A protein surface that mixes hydrophobic side chains and exposed backbone with many lysines poses a chemical problem: a binder must cover the nonpolar parts without stranding polar and charged groups away from water. The target here, an RNA-binding S4 domain-containing protein from Mycoplasmatota, presented such a surface to a nanobody.

Target sequence: MKNIILIKDNFIELGKLIKKAGFVSTGGQVKDFLLNNNILINGKKPIGRSTKVFTGFVIYINDQPFLIEKIDEKK

Starting nanobody sequence: QVQLVESGGGLVQAGGSLRLSCAASGFTLSTATVYWYRQAPGKEREWVAAIESDEDSTEYADSVKGRFTISRDNAKNTVYLQMNSLKPEDTAVYYCYVLFRRAYWGQGTQVTVSA

Folding the sequences together gives this model.
Amino acid sequence: MKNIILIKDNFIELGKLIKKAGFVSTGGQVKDFLLNNNILINGKKPIGRSTKVFTGFVIYINDQPFLIEKIDEKK
Amino acid sequence: QVQLVESGGGLVQAGGSLRLSCAASGFTLSTATVYWYRQAPGKEREWVAAIESDEDSTEYADSVKGRFTISRDNAKNTVYLQMNSLKPEDTAVYYCYVLFRRAYWGQGTQVTVSA
């Protein structure tokens, strides 16, 4: 409940998610971030920055869980 | 330590205006997307508006479009919500929310709109 990432669509690419969550400030920093940090999406390591992360998924970034939710889902 | 402090709430008659502030300390808001949420008594917290870090793109819930404006003042590390044409249905506690490596929620500021 505390770490919620709001997205407009049904999914977000992992690279954009990392930037949106504030872990990097530019897209150019994403590759190095993925190499130097632990990331699990529903228990599995992602292939790369273009990995799709869907609403309802939980992603772990360095053992912190983030829940992916769609903006206005409850309307 | 990161803190978000909302202010500017109060009692106002329908049709009136209020400006809410969300002041941040412990980090720089210019690189973060900032959201306003609200929660009326007995209801779930709902999203109201967002201002994105890049180019200050804004988004609004349909219920507030045309009446509310979100803005950012990077020099003051503060985000504002200008609320015009207020309705009794806008009565709620308003929260700012920032995601920066983890979630940060403010304490909330009460807005009460009387008929």

Residues were numbered sequentially along each chain, not by an antibody convention. Nothing was measured in a laboratory; every structure and every effect came from computational prediction.

In the starting design, the binder's CDR3 lay against target residues N3 to I5, A21 to F23, Q64 and F66. Binder Y35 and W47 rested on target L6 and on I71 and D72, respectively, while binder E52 and E59 paired with target K8. Each mutant was made from the current lead and compared with it.

The edit L99→I, in CDR3, was computed to be favorable. Leucine had rested against target I5, A21 and F66, and isoleucine kept those contacts while also reaching N3 and I4. The side chains are equal in size, but isoleucine branches closer to the backbone, which probably placed its bulk better against this target strand. The mutant became the current lead.

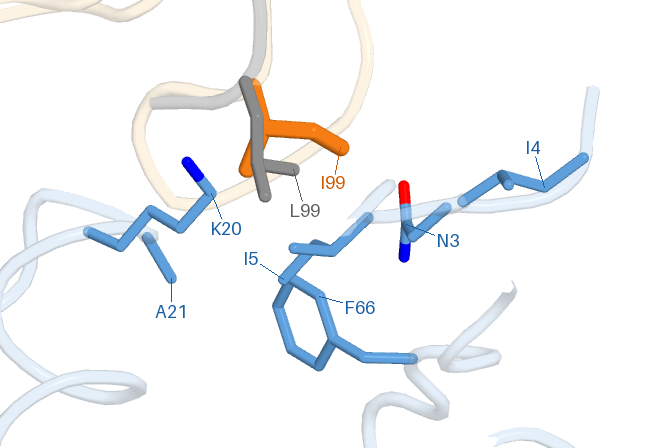
Binder edit L99→I, with the old side chain in gray, the new one in orange and target N3, I4, I5, K20, A21 and F66 in blue. The close-ups each come from a single predicted structure, whose polar contacts are dashed; only those that persist from model to model count as bonds in the text.

A103→G, further along CDR3, was expected to reduce affinity. The backbone hydrogen bond to target N3 survived, but alanine's packing against that residue disappeared, and binder I99 lost touch with target I4. Removing the methyl group may have both shrunk the contact surface and loosened the loop. Alanine was retained.

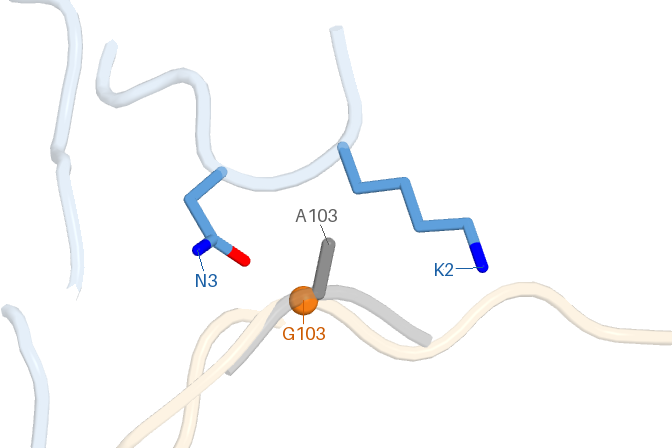
Binder edit A103→G beside target K2 and N3.

In CDR2, S57→E left predicted affinity essentially unchanged. Serine had no stable partner on the target, whereas glutamate formed a salt bridge with K8. An exposed ion pair often does little more than repay the cost of shedding water, which may explain why the new contact brought no benefit. The edit was not carried forward.

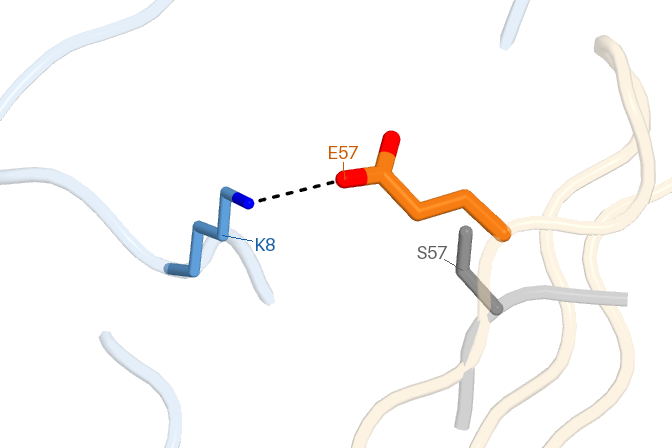
Binder edit S57→E with target K8.

The CDR3 edit F100→Q was expected to enhance affinity. Phenylalanine had lain against target G22, while glutamine only grazed A21 and G22, so added contact did not account for the gain. Possibly a polar amide suited this position better than a large aromatic ring with little to bury itself against. Q100 joined I99 in the current lead.

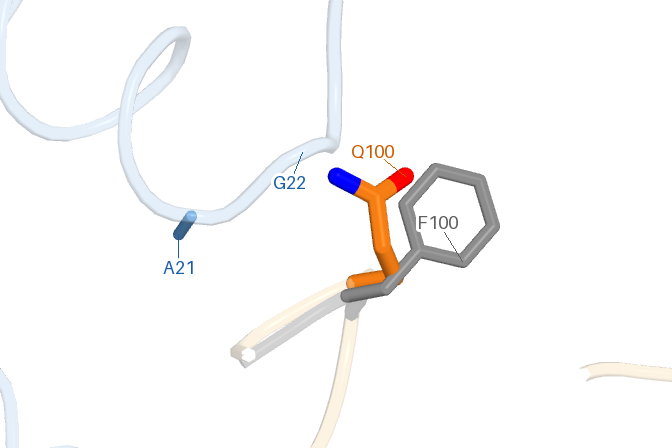
Binder edit F100→Q near target A21 and G22.

At the neighboring position, R101→K was computed to be neutral. Like arginine, lysine packed against target F23 and used its backbone to hydrogen-bond with Q64 and the backbone of A21. Either long, positively charged side chain apparently served, and the current lead kept arginine.

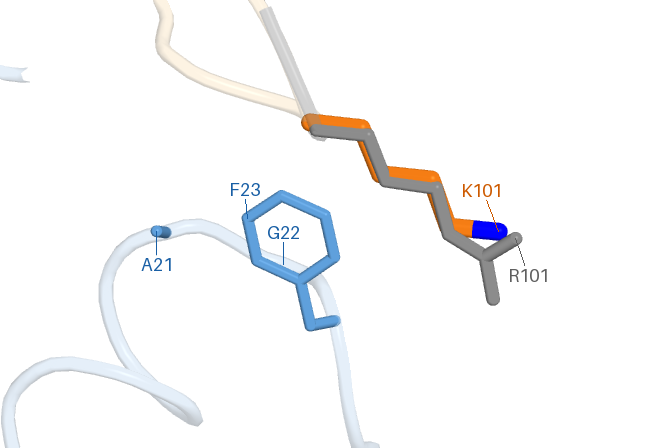
Binder edit R101→K alongside target A21, G22 and F23.

E59→I, in CDR2, was computed to be favorable. In the current lead, glutamate had packed against target K8 and I71 but no longer formed its original salt bridge. Isoleucine preserved that packing and extended it to target E73. The binder's framework also engaged E73, through packing by W47 and a main-chain hydrogen bond from D62, although this brought the negative charges of D62 and E73 close together. Replacing an unpaired acid with a hydrocarbon plausibly let the target's C-terminal segment settle against the binder. The edit was adopted.

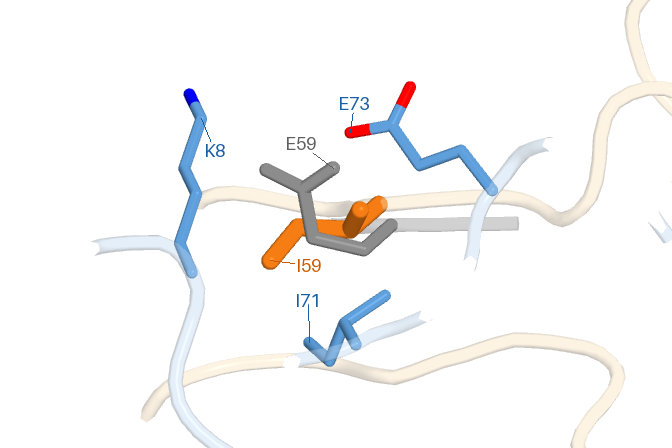
Binder edit E59→I among target K8, I71 and E73.

When A103→G was made again in this new background, it was expected to reduce affinity sharply. Alanine and glycine made the same backbone hydrogen bond to target N3, and the losses lay elsewhere: binder T33 no longer bonded to target K20, and binder W47 and I59 parted from target E73. Because alanine was no longer packing on N3 here, extra flexibility in CDR3 offered a better explanation for both glycine results than lost local contact. The mutant was set aside.

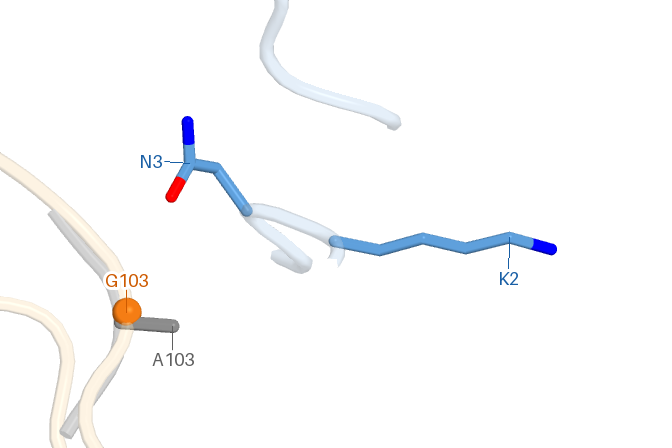
Binder edit A103→G in the I59 background, with target K2 and N3.

The CDR3 mutant R101→G was computed to be strongly unfavorable. Its backbone still bonded to target A21 and Q64, but packing against F23 was gone. Binder T33 also lost target K20, and binder W47 and I59 lost E73, while a new contact between binder W105 and target M1 did not compensate. Since lysine had been tolerated, the position seemed to need a long side chain to cover F23 or restrain the loop. Arginine stayed.

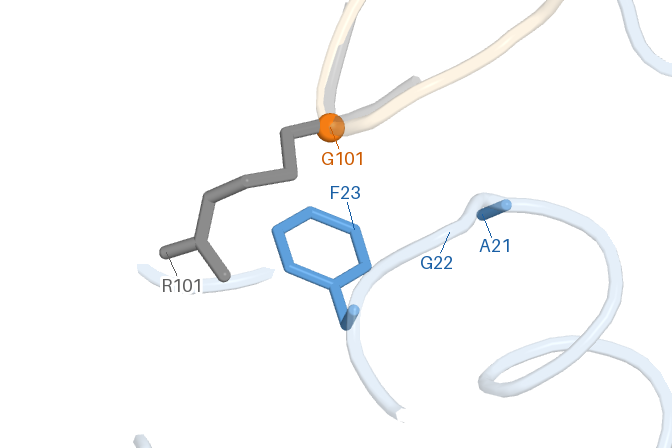
Binder edit R101→G facing target A21, G22 and F23.

E52→W, in CDR2, was expected to reduce affinity. By this stage the glutamate formed a salt bridge with target K20 instead of K8. Tryptophan traded that bridge for packing against target I7, K8, K20 and I71. Elsewhere, binder D54 lost its bridge to target K19, binder D62 its backbone bond to K75, and binder I99 its contact with I4. Broader packing apparently could not replace the charge pairing, and the edit was dropped.

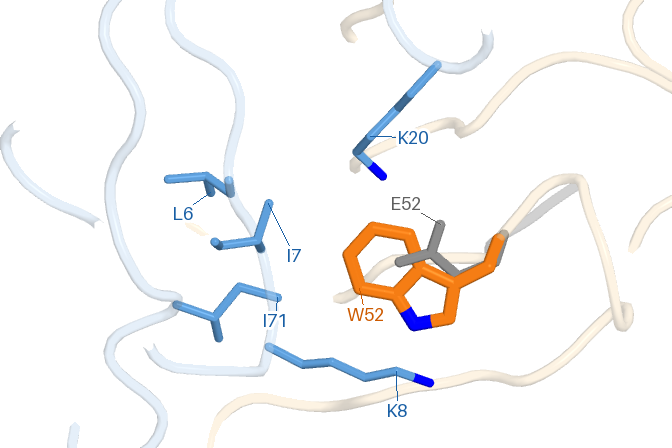
Binder edit E52→W with target L6, I7, K8, K20 and I71.

For Y35→F, in CDR1, the computed effect was highly unfavorable. Tyrosine had packed against target L6 and hydrogen-bonded to its backbone. The phenylalanine mutant could not be placed reliably on the target, so its contacts were unknown. Only a hydroxyl group had been removed, suggesting that a wholly nonpolar ring was poorly suited here. The current lead was unchanged.

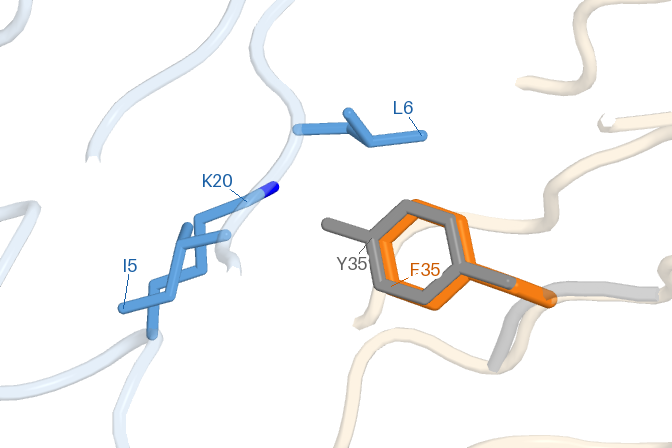
Binder edit Y35→F, laid onto the current lead's pose, with target I5, L6 and K20.

A large reduction in affinity was expected from Y97→G, in CDR3. Tyrosine had lain against target I4 and hydrogen-bonded to its backbone, whereas glycine made no lasting contact. Binder W105 picked up target M1, but binder W47 and I59 lost their packing on target E73, and binder D62 its backbone bond there. The tyrosine, which was kept, probably helped to orient the whole nanobody.

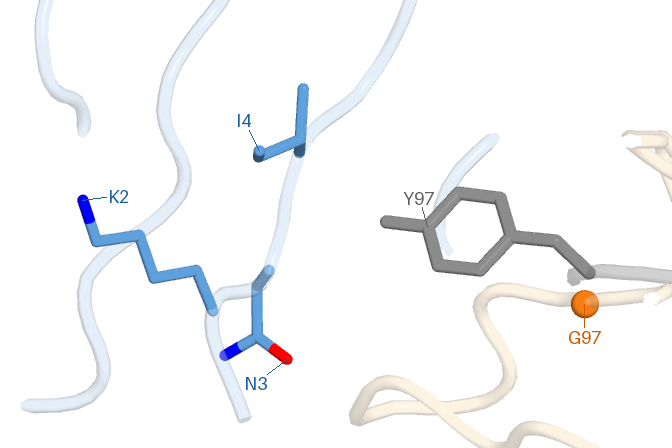
Binder edit Y97→G next to target K2, N3 and I4.

The CDR2 edit E52→V was computed to be markedly unfavorable. Valine is short and uncharged and cannot reproduce glutamate's salt bridge with target K20. No dependable binding pose emerged, so loss of that bridge remained an inferred cause, though one consistent with the tryptophan mutant. The edit was discarded.

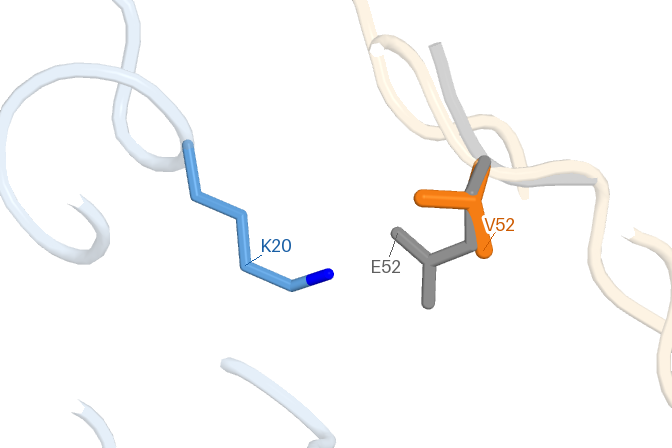
Binder edit E52→V, overlaid on the current lead's pose, with target K20.

D54→K, also in CDR2, was expected to reduce affinity greatly. Aspartate had formed a salt bridge with target K19, and lysine found no stable partner. Binder W47 lost its packing on target E73 and binder S63 its backbone bond to K75, although binder W105 gained contact with M1. A positive charge facing target K19 and K20 was probably repelled, and aspartate remained in place.

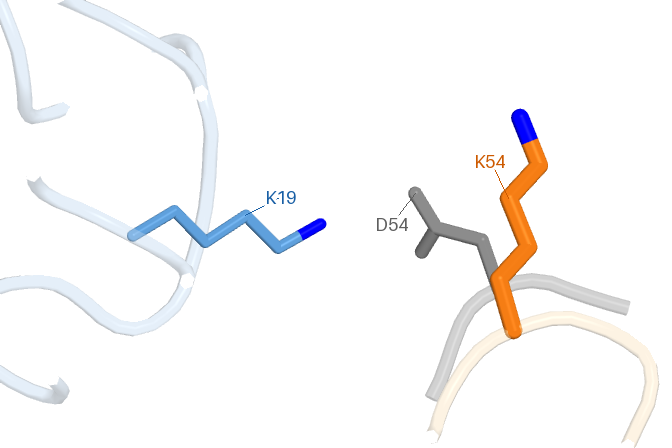
Binder edit D54→K with target K19.

In CDR3, I99→F was computed to be strongly unfavorable. Phenylalanine still met target N3, I5, A21 and F66, but not I4. Binder R101 gained a hydrogen bond to the target G22 backbone and binder W105 touched M1, while the bridge from binder D54 to target K19 broke. Together with the leucine result, this suggested that shape mattered more than hydrophobic bulk. Isoleucine was retained.

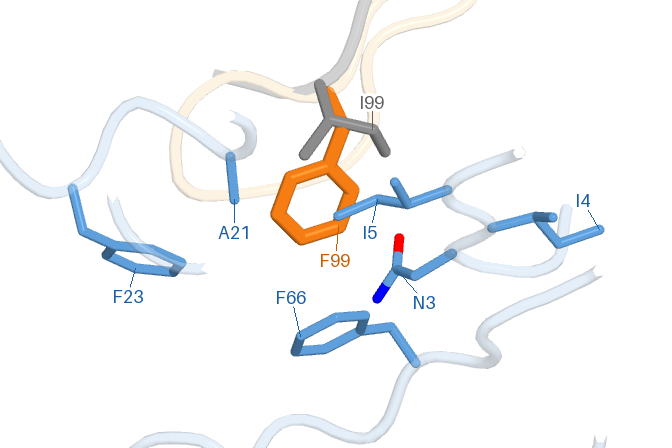
Binder edit I99→F among target N3, I4, I5, A21, F23 and F66.

The mutant E52→D, in CDR2, was expected to reduce affinity. Aspartate kept the salt bridge with target K20, and binder T33 gained packing on that lysine. However, binder D62 and S63 lost their backbone bonds to target K75, and binder I99 lost I4. Reaching K20 with a shorter acid may have shifted the binder at the expense of these other contacts, so glutamate stayed.

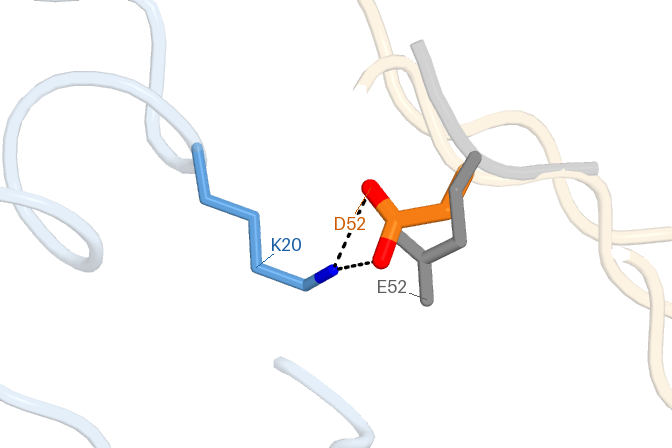
Binder edit E52→D beside target K20.

R102→S, in CDR3, was computed to be very unfavorable. Arginine had only brushed target N3, Q64 and F66, and serine still brushed N3 and Q64, so local contacts did not explain the size of the effect. Binder T33 lost its hydrogen bond to target K20, packing against it instead, while binder W47 lost its packing and D62 its backbone bond with target E73. Arginine may have supported the loop's shape, and it was kept.

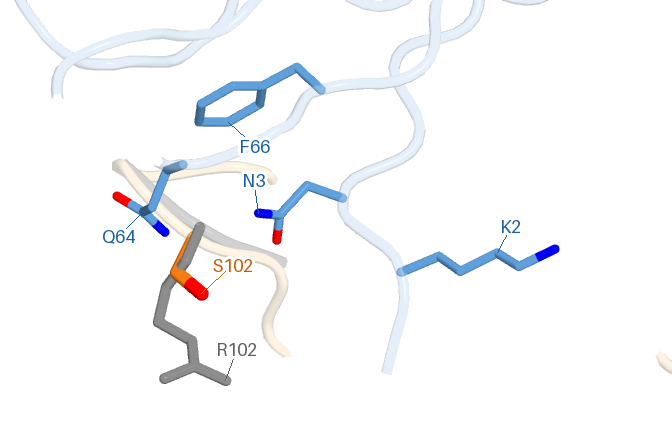
Binder edit R102→S near target K2, N3, Q64 and F66.

With Y35→H, in CDR1, expected affinity stayed about the same. Histidine packed against target L6 without tyrosine's hydrogen bond to the backbone, and binder Y37 gained contact with L6. That hydrogen bond was therefore not indispensable. Considered alongside phenylalanine, the result pointed to a preference for a ring with some polarity, perhaps helped here by Y37. The edit was not adopted.

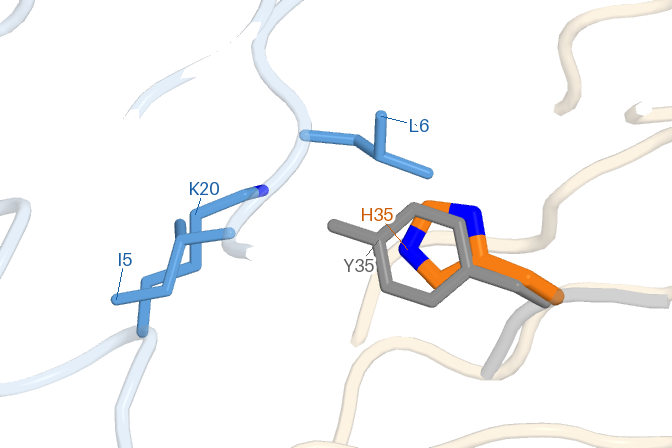
Binder edit Y35→H with target I5, L6 and K20.

The best design overall combined L99→I, F100→Q and E59→I. It was computed to be far more favorable than the starting nanobody, and its interface was predicted with confidence.

Final nanobody sequence: QVQLVESGGGLVQAGGSLRLSCAASGFTLSTATVYWYRQAPGKEREWVAAIESDEDSTIYADSVKGRFTISRDNAKNTVYLQMNSLKPEDTAVYYCYVIQRRAYWGQGTQVTVSA

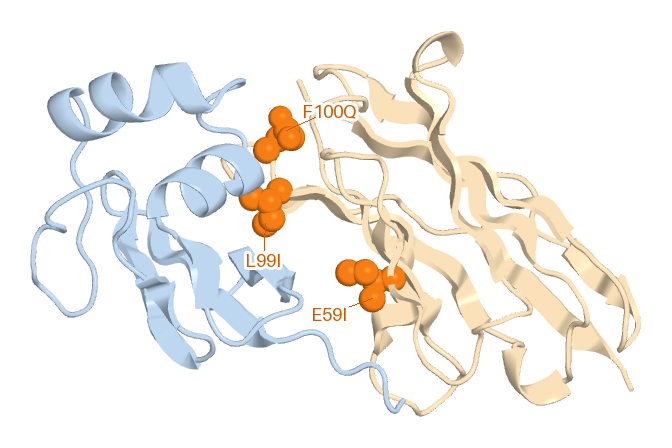
The whole final complex, with the target in pale blue, the binder in pale orange and the side chains that differ from the start as orange spheres.

Taken together, the predictions favored a binder that held the target's N-terminal strand, its lysine-bearing helix and its C-terminal segment at once. Along the strand, they favored isoleucine at binder position 99, tyrosine at 97 and a polar ring, tyrosine or histidine, at 35. Opposite target K19 and K20 they favored acids, with aspartate at binder position 54 and the full length of glutamate at 52, accompanied by a hydrogen bond from T33. Near target I71 and E73 they preferred isoleucine to an acid at binder position 59, with framework W47, D62, S63 and K65 also engaging the segment. The rest of CDR3 fared best with glutamine over phenylalanine at 100, arginine or lysine at 101, arginine at 102 and alanine at 103.

The predictions disfavored glycine at binder positions 97, 101 and 103, phenylalanine at 35 or 99, serine at 102, lysine at 54, and a hydrophobic or shortened side chain at 52. An extra salt bridge or a wider local contact was not enough in itself, and the favored edits were those that suited their own position while leaving distant parts of the interface engaged.